Scientist: The starting design is a 78-residue minibinder: NIEKVYLIVEYFSSASKILKRFKKNPDDVTVDEVNEALARLDEIEEIVKGFNEEHREIALEAIDYFREELEAALEELQ

Its target is a C-type lectin domain-containing protein from Bruchini: MLVYILIFTFILGGRGAPTFSKDGNYGPMVPLVVNGSNMYYFGLIHTGTAVQAEAFCRKHNMDLISIETPEEHAFIEESLLNYMDLNDRHDTCVWTSGRRYDGGNKWIWGATGNPIHYTNWRAGQPDNQQKVENCLELTHLVDSGQIKWSDVPCDYKARYFICEYNNNTLDF

Predicted starting complex, target first:
């Protein structure tokens, strides 16, 4: 049945149909541009784990985002607020490449291997609740309207993700 | 053509804002706004024909998504 549906859709549906699903498959991405030298893609409609989002970015020769400066965070925050469904209270989380190092209190950007120096943790975070929260997500805070950082289990499903090119040149 | 990329970013952002307004209150969105957004998606589709295959394919998926959402909104307004 699944193989039949995929073959049928690919043959008859044309563009876009097999790659878009409301049931947790990866959906479309929109471009975000910073200062004309860096490019990000924001994934709009899907539900997936951190590993699934990472694999999707790498399929497109990108990595999950690393946010290394407050200026980068501010740009990302403003861009996300244009696209996020802020009326959805179930899951407003965005995957990044941030990973807990060796189960401790140190964090790295998994895409670069660099230690995380700049942080923007939500108050009380990271809390490593139940000792299983090894992934870094961006989360929208309803009360302040801000985007802040939290640790979560890597097998949770987040609605959004951001891919980042790791090369030095925009080439279109 | 970084200028074309900025135009694409602005057009997608505008479409997203229209859809968010529609979801919150359809009466705040006009048929003319939706049709203009649909026309801008057609402009993006022409622009990305000059892009490399990977960027073009990503853009086409986003265009299809917004077109479907905007067409659904148009049907409800009419």
């Amino acid at each position: 049945m699944l193989v039949y549906i995929l073959i049928f859709t690919f043959i008859l549906g044309g563009r876009g149909a097999p790659t878009f699903s409301k049931d947790g498959n990866y959906g479309p991405m929109v471009p975000l541009v910073v200062n004309g030298s860096n490019m990000y893609y924001f994934g709009l409609i899907h539900t997936g784990t951190a590993v699934q989002a990472e694999a999707f970015c790498r399929k497109h020769n990108m990595d999950l985002i690393s946010i290394e400066t407050p200026e980068e965070h501010a740009f990302i925050e403003e861009s996300l607020l244009n696209y996020m469904d802020l009326n959805d209270r179930h899951d407003t989380c965005v995957w990044t490449s941030g990973r807990r190092y060796d189960g401790g209190n140190k964090w790295i950007w998994g895409a670069t291997g660099n230690p995380i120096h700049y942080t923007n943790w939500r108050a009380g975070q990271p809390d490593n609740q139940q000792k299983v929260e090894n992934c870094l997500e961006l989360t929208h805070l309803v009360d302040s309207g801000q985007i802040k950082w939290s640790d979560v289990p890597c097998d949770y499903k987040a609605r959004y993700f951001i891919c980042e090119y790791n090369n030095n040149t925009l080439d279109f | 053509n970084i200028e074309k990329v900025y135009l694409i970013v602005e057009y997608f952002s505008s479409a997203s804002k229209i859809l968010k307004r529609f979801k919150k209150n359809p009466d705040d969105v006009t048929v003319d706004e939706v049709n203009e957004a649909l026309a801008r998606l057609d402009e993006i589709e022409e622009i990305v024909k000059g892009f490399n295959e990977e960027h073009r394919e990503i853009a086409l998926e986003a265009i299809d998504y917004f077109r479907e959402e905007l067409e659904a909104a148009l049907e409800e307004l009419q």

How does the binder sit?

Colleague: All structures and binding outcomes here are computed predictions, not measurements. Helix 1 lies against target Val30, Pro31, Asn82 and Tyr83. Helix 3 covers target Pro28, Met29, Tyr41 and Leu44, while the preceding loop meets the target's terminal Asp171 and Phe172.

Scientist: Is the binder swap H55V an improvement or a regression?

Colleague: A large predicted regression. His55, on helix 3, hydrogen-bonds to target Tyr41 and nestles among Tyr41, Tyr165 and Phe172. Valine offers neither ring nor side-chain hydrogen bond, which may be why no reliable pose emerges.

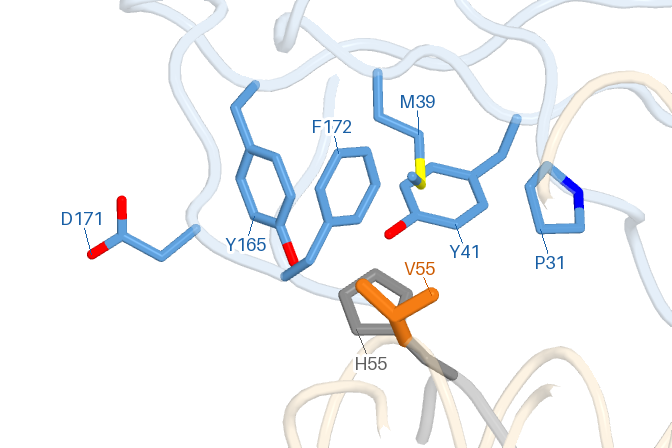
H55V, with the old side chain gray, the new orange, and target residues including Tyr41, Tyr165 and Phe172 blue. The close-ups each come from a single predicted structure, whose polar contacts are dashed; the text goes by what most predictions agree on, which may be fewer bonds.

Scientist: Does A62E strengthen, weaken or preserve binding?

Colleague: Weakens it greatly, by this estimate. Helix 3's Ala62 grazes target Pro28, Met29 and Val30. With glutamate the placement becomes uncertain; a long, charged side chain probably fits that nonpolar spot poorly.

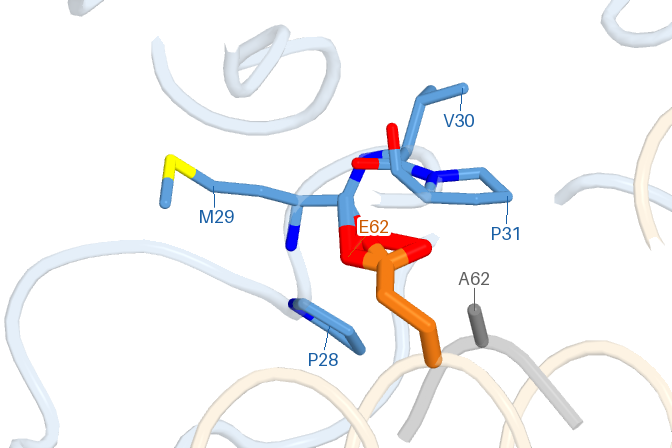
A62E beside target Pro28, Met29 and Val30.

Scientist: Up, down or flat for F12L with E54Q?

Colleague: Sharply down, as modelled. On helix 1, leucine loses Phe12's hold on target Val30 and Pro31. On helix 3, Gln54 hydrogen-bonds to target His60's backbone instead of Asn61. The binder shifts, and either swap could be responsible.

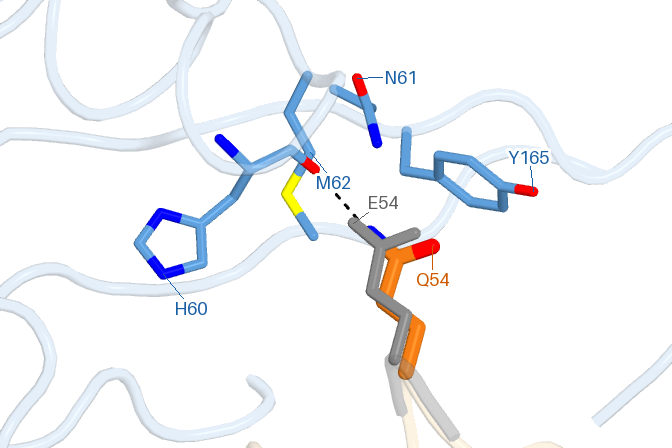
E54Q beside target His60 and Asn61.

Scientist: Verdict on F51L with Y65R?

Colleague: Predicted to be very detrimental. Loop residue Phe51 rests against target Phe172, and helix 3's Tyr65 against target Phe20, Pro28, Leu44 and Ile45. Removing both rings plausibly costs hydrophobic packing, though there is no trustworthy pose to inspect.

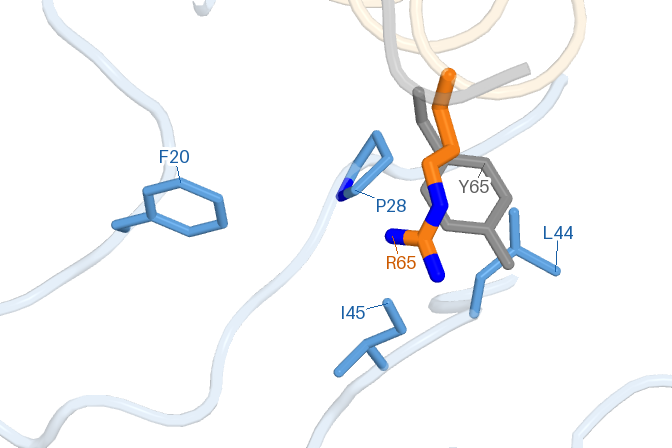
Y65R beside target Phe20, Pro28, Leu44 and Ile45.

Scientist: Does A62S with Y65Q improve on the best design so far?

Colleague: No, predicted binding declines. Ser62 hydrogen-bonds to target Met29's backbone, but Gln65 retains only target Pro28, and the binder moves. The new bond may not repay the lost aromatic packing.

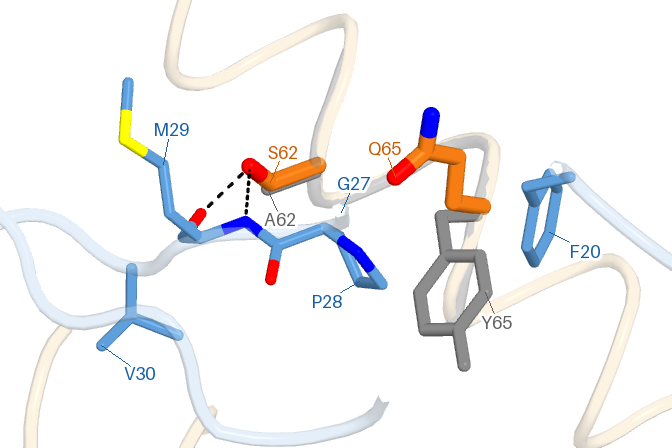
Y65Q and A62S near target Pro28 and Met29, with the old binder overlaid on the new pose.

Scientist: Is H55M with R67Q likely to make the binder stickier?

Colleague: No, it is predicted to be less sticky. Gln67 removes a helix 3 positive charge near target Arg15. But Met55 trades histidine's hydrogen bond and aromatic neighbours for target Met39, which probably outweighs that relief.

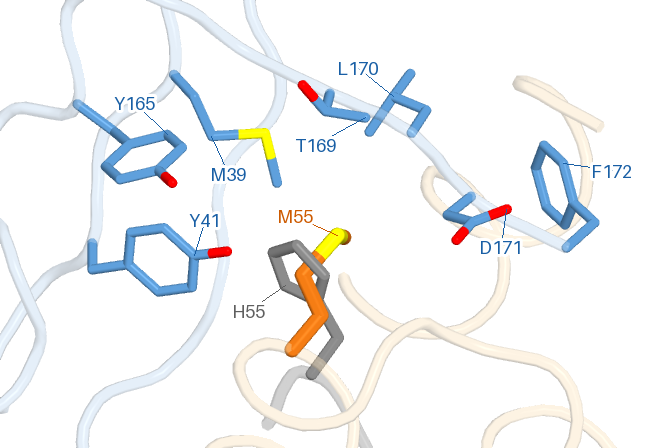
H55M among target Met39, Tyr41, Tyr165 and Phe172.

Scientist: Is F12N with F66Y an improvement or a regression?

Colleague: A predicted regression. Asn12 keeps target Val30 but loses Pro31. On helix 3, Tyr66 only skims target Val30 and Leu44, where phenylalanine packs. Both swaps add polarity against nonpolar surfaces, so either could hurt.

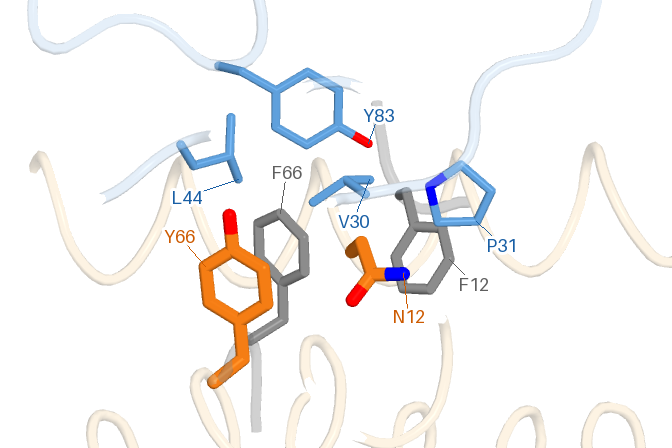
F66Y and F12N near target Val30, Pro31 and Leu44.

Scientist: What is your estimate for I2A?

Colleague: It roughly preserves predicted binding. Ile2, early in helix 1, only brushes target Gly36 and Leu170, so alanine seemingly has little to lose, although the pose changes. The starting design remains the best so far.

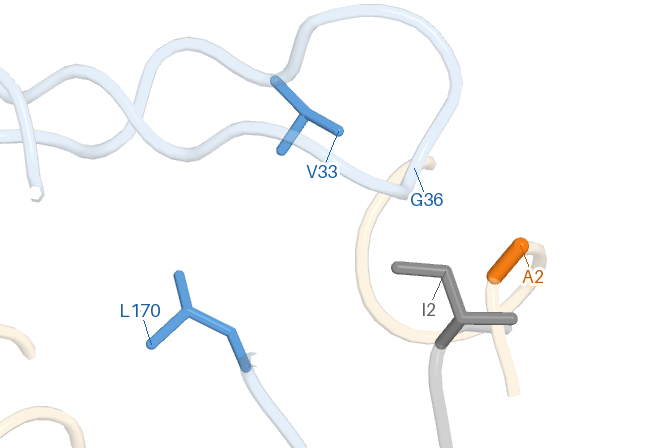
I2A near target Gly36 and Leu170.

Scientist: Up, down or flat for V5M?

Colleague: Up, in the prediction. Helix 1's Val5 contacts only target Phe172. Longer, flexible methionine also reaches target Pro31, Val34 and Met39, apparently filling a hydrophobic hollow, while binder Ile8 and Val9 gain packing nearby. This swap carries forward.

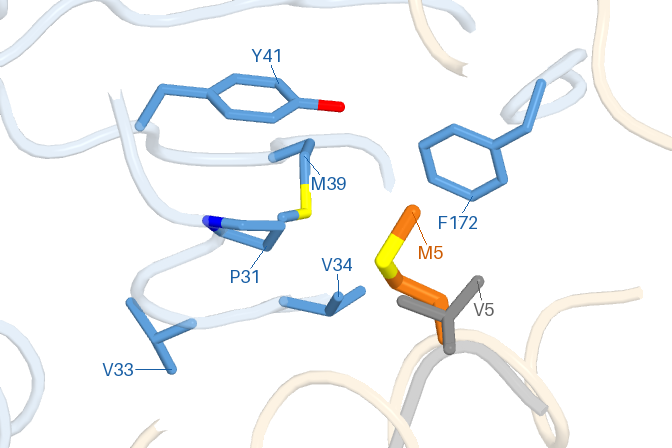
V5M among target Pro31, Val34, Met39 and Phe172.

Scientist: Verdict on S13A with R21K?

Colleague: Beneficial, as computed, and both helix 1 swaps stay. Ala13 replaces serine's hydrogen bond to target Asn82 with packing and keeps its backbone bond to target Tyr83. Position 21 has no lasting target contact either way. Alanine's preference for helices may help, but neither swap is tested alone.

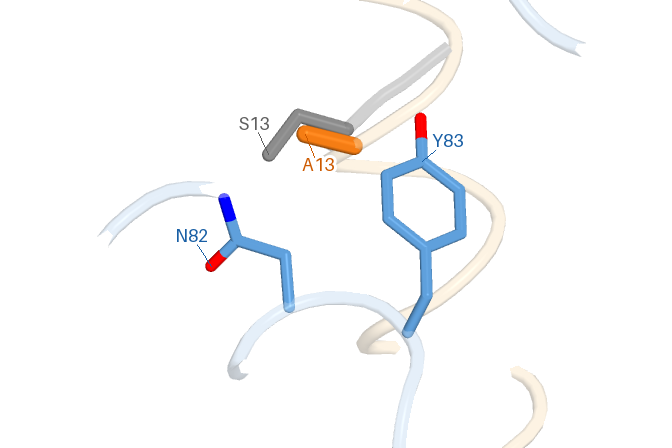
S13A beside target Asn82 and Tyr83.

Scientist: Does the F51M and N52S variant improve binding?

Colleague: No, modelled binding declines. Met51 still meets target Phe172, but Ser52 gives up asparagine's packing and backbone bond there, engaging only target Asp171. Binder His55 loses Phe172 too, suggesting a looser grip on the target's tail.

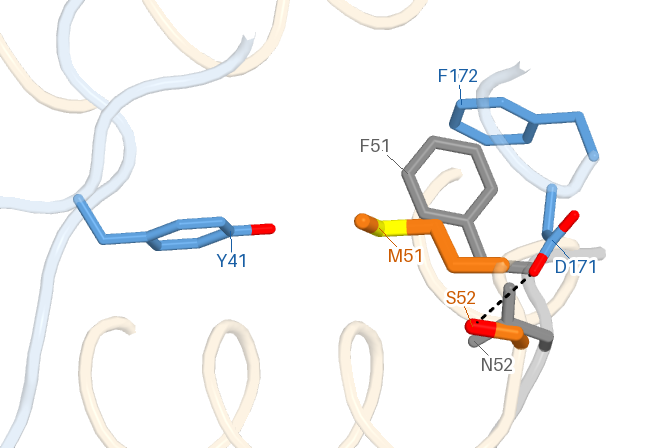
N52S and F51M near target Asp171 and Phe172, with the old binder overlaid on the new pose.

Scientist: Is I2L with E54L likely to be stickier?

Colleague: Yes, stickier by prediction, and both are kept. Glu54 contacts target His60, whereas Leu54 also reaches target Met62 and Tyr165, suitable partners for a nonpolar side chain. Leu2 has less contact than the isoleucine it replaces, so E54L is the likelier contributor, though not isolated.

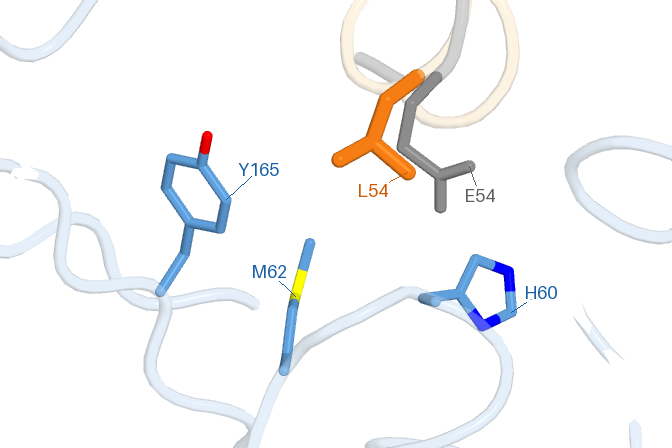
E54L beside target His60, Met62 and Tyr165.

Scientist: Improvement or regression with F51N?

Colleague: A large computed regression. Small, polar Asn51 loses target Phe172, the binder shifts, and its Met5 leaves target Pro31 and Phe172. The loop's phenylalanine seems to support the surrounding hydrophobic cluster.

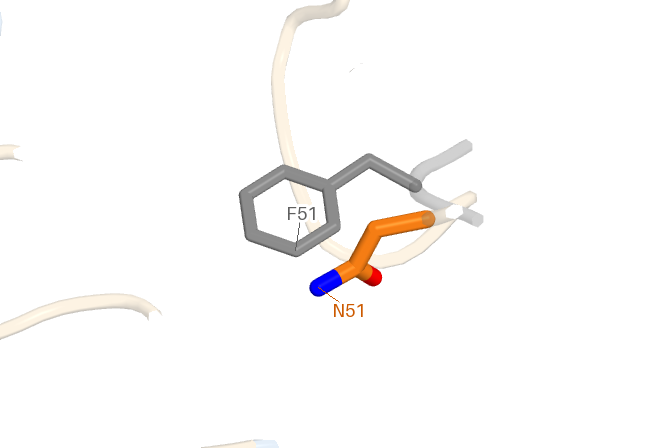
F51N, with the old binder overlaid on the new pose.

Scientist: Does F12I with I58V strengthen, weaken or preserve binding?

Colleague: Weakens it greatly, by this estimate. Ile12 keeps its partners and adds target Tyr83, while helix 3's shorter Val58 retains target Met29 and Tyr41 but loses His60. Binder Met5 and Ile8 also lose packing, so shape apparently matters beyond hydrophobicity.

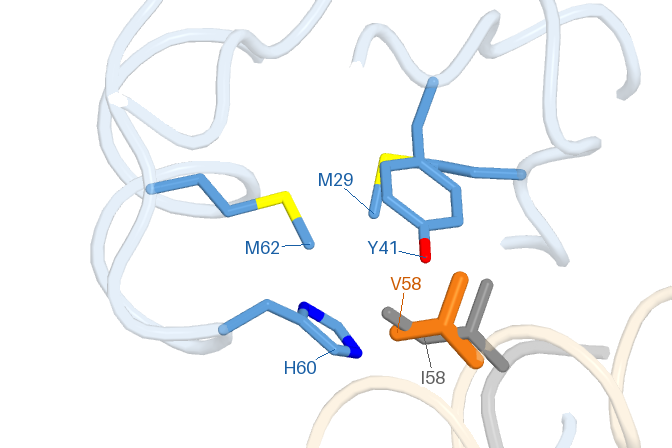
I58V beside target Met29, Tyr41 and His60.

Scientist: Up, down or flat for Y6W with G50Q?

Colleague: Far down, as predicted. Helix 1's Tyr6 rests on target Val34, whereas Trp6 merely skirts target Glu78 and Asn82 in a shifted pose. Hydrogen bonds to target Asn82 and Tyr83 disappear. On helix 2, Gln50 loses glycine's faint contact with target Phe172. Added bulk at either site could be responsible.

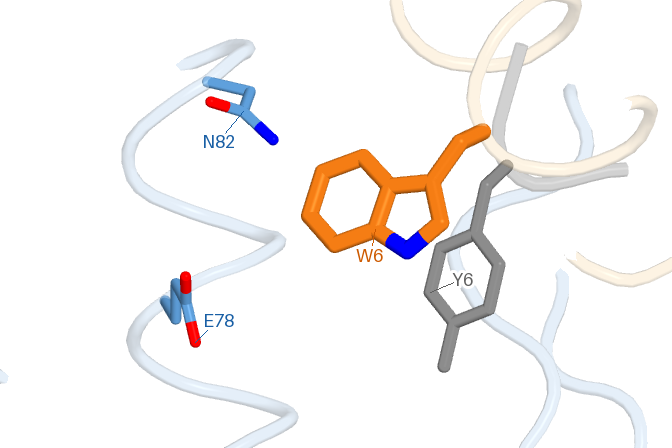
Y6W near target Glu78 and Asn82, with the old binder overlaid on the new pose.

Scientist: Verdict on I58F with F66H?

Colleague: Very detrimental, as modelled. Phe58 gains target Met62, but binder Leu54 loses it. The more polar His66 scarcely reaches target Val30, Leu44 and Tyr83, where Phe66 sits snugly. Crowding and lost packing are both plausible causes.

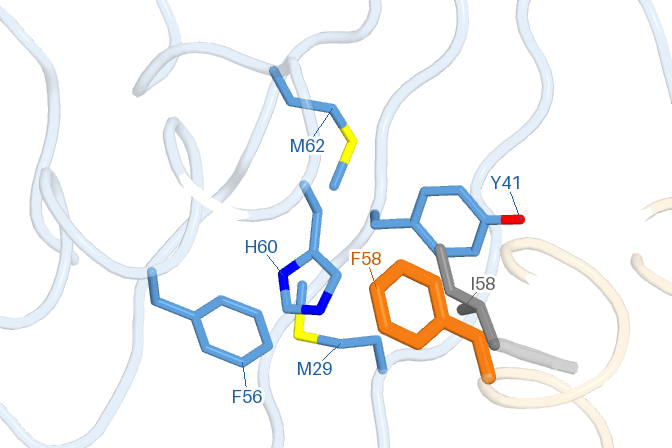
I58F among target Met29, Tyr41, His60 and Met62.

Scientist: Does Y6H with K24R improve binding?

Colleague: No, predicted binding is on a par, and neither is kept. Histidine's ring preserves the contact with target Val34, while Arg24, on helix 1, only grazes target Asn87, as lysine does.

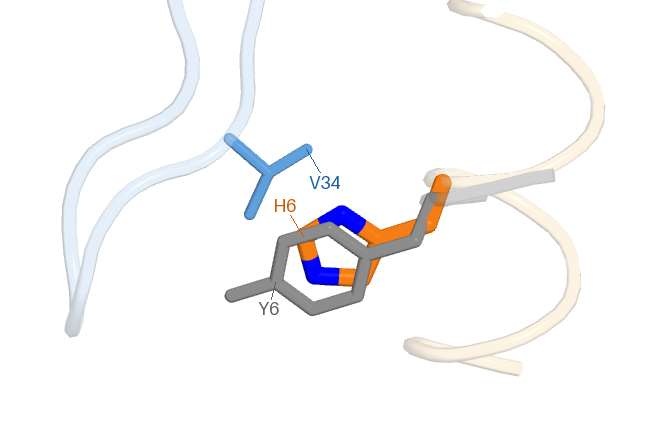
Y6H beside target Val34.

Scientist: Which design is best overall?

Colleague: The one carrying I2L, V5M, S13A, R21K and E54L. It is predicted to bind far better than the start, with a confidently modelled interface: NLEKMYLIVEYFASASKILKKFKKNPDDVTVDEVNEALARLDEIEEIVKGFNELHREIALEAIDYFREELEAALEELQ

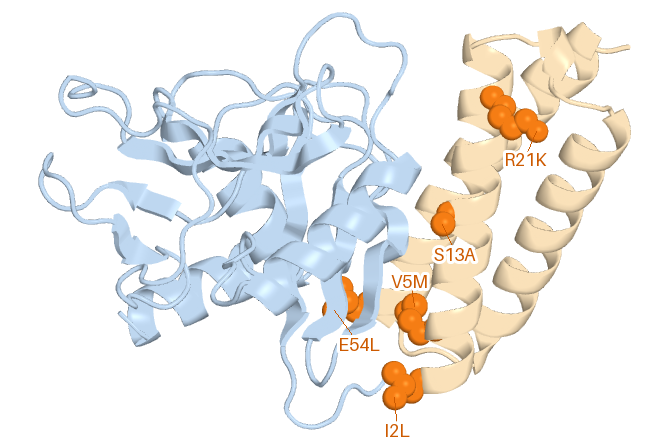
The final complex, target pale blue and binder pale orange, with side chains changed from the start as orange spheres.

Scientist: What does this target want from a binder?

Colleague: The predictions favor closely fitted hydrophobic packing. On helix 1, that means Met5, Ile8, Val9 and Phe12 along the target stretch from Val30 to Val34, with small Ala13 and hydrogen-bonding Ser16 and Lys20 around target Asn82. In the loop, they favor aromatic Phe51 and hydrogen-bonding Asn52 at the target's tail.

On helix 3, they favor nonpolar Leu54 and Ile58 near target His60, His55 bonded to target Tyr41, small Ala62, and the rings of Tyr65 and Phe66 over target Leu44. They disfavor glutamate at binder position 62, replacing His55, and making the central aromatic contacts smaller or more polar, although much of that evidence comes from paired swaps.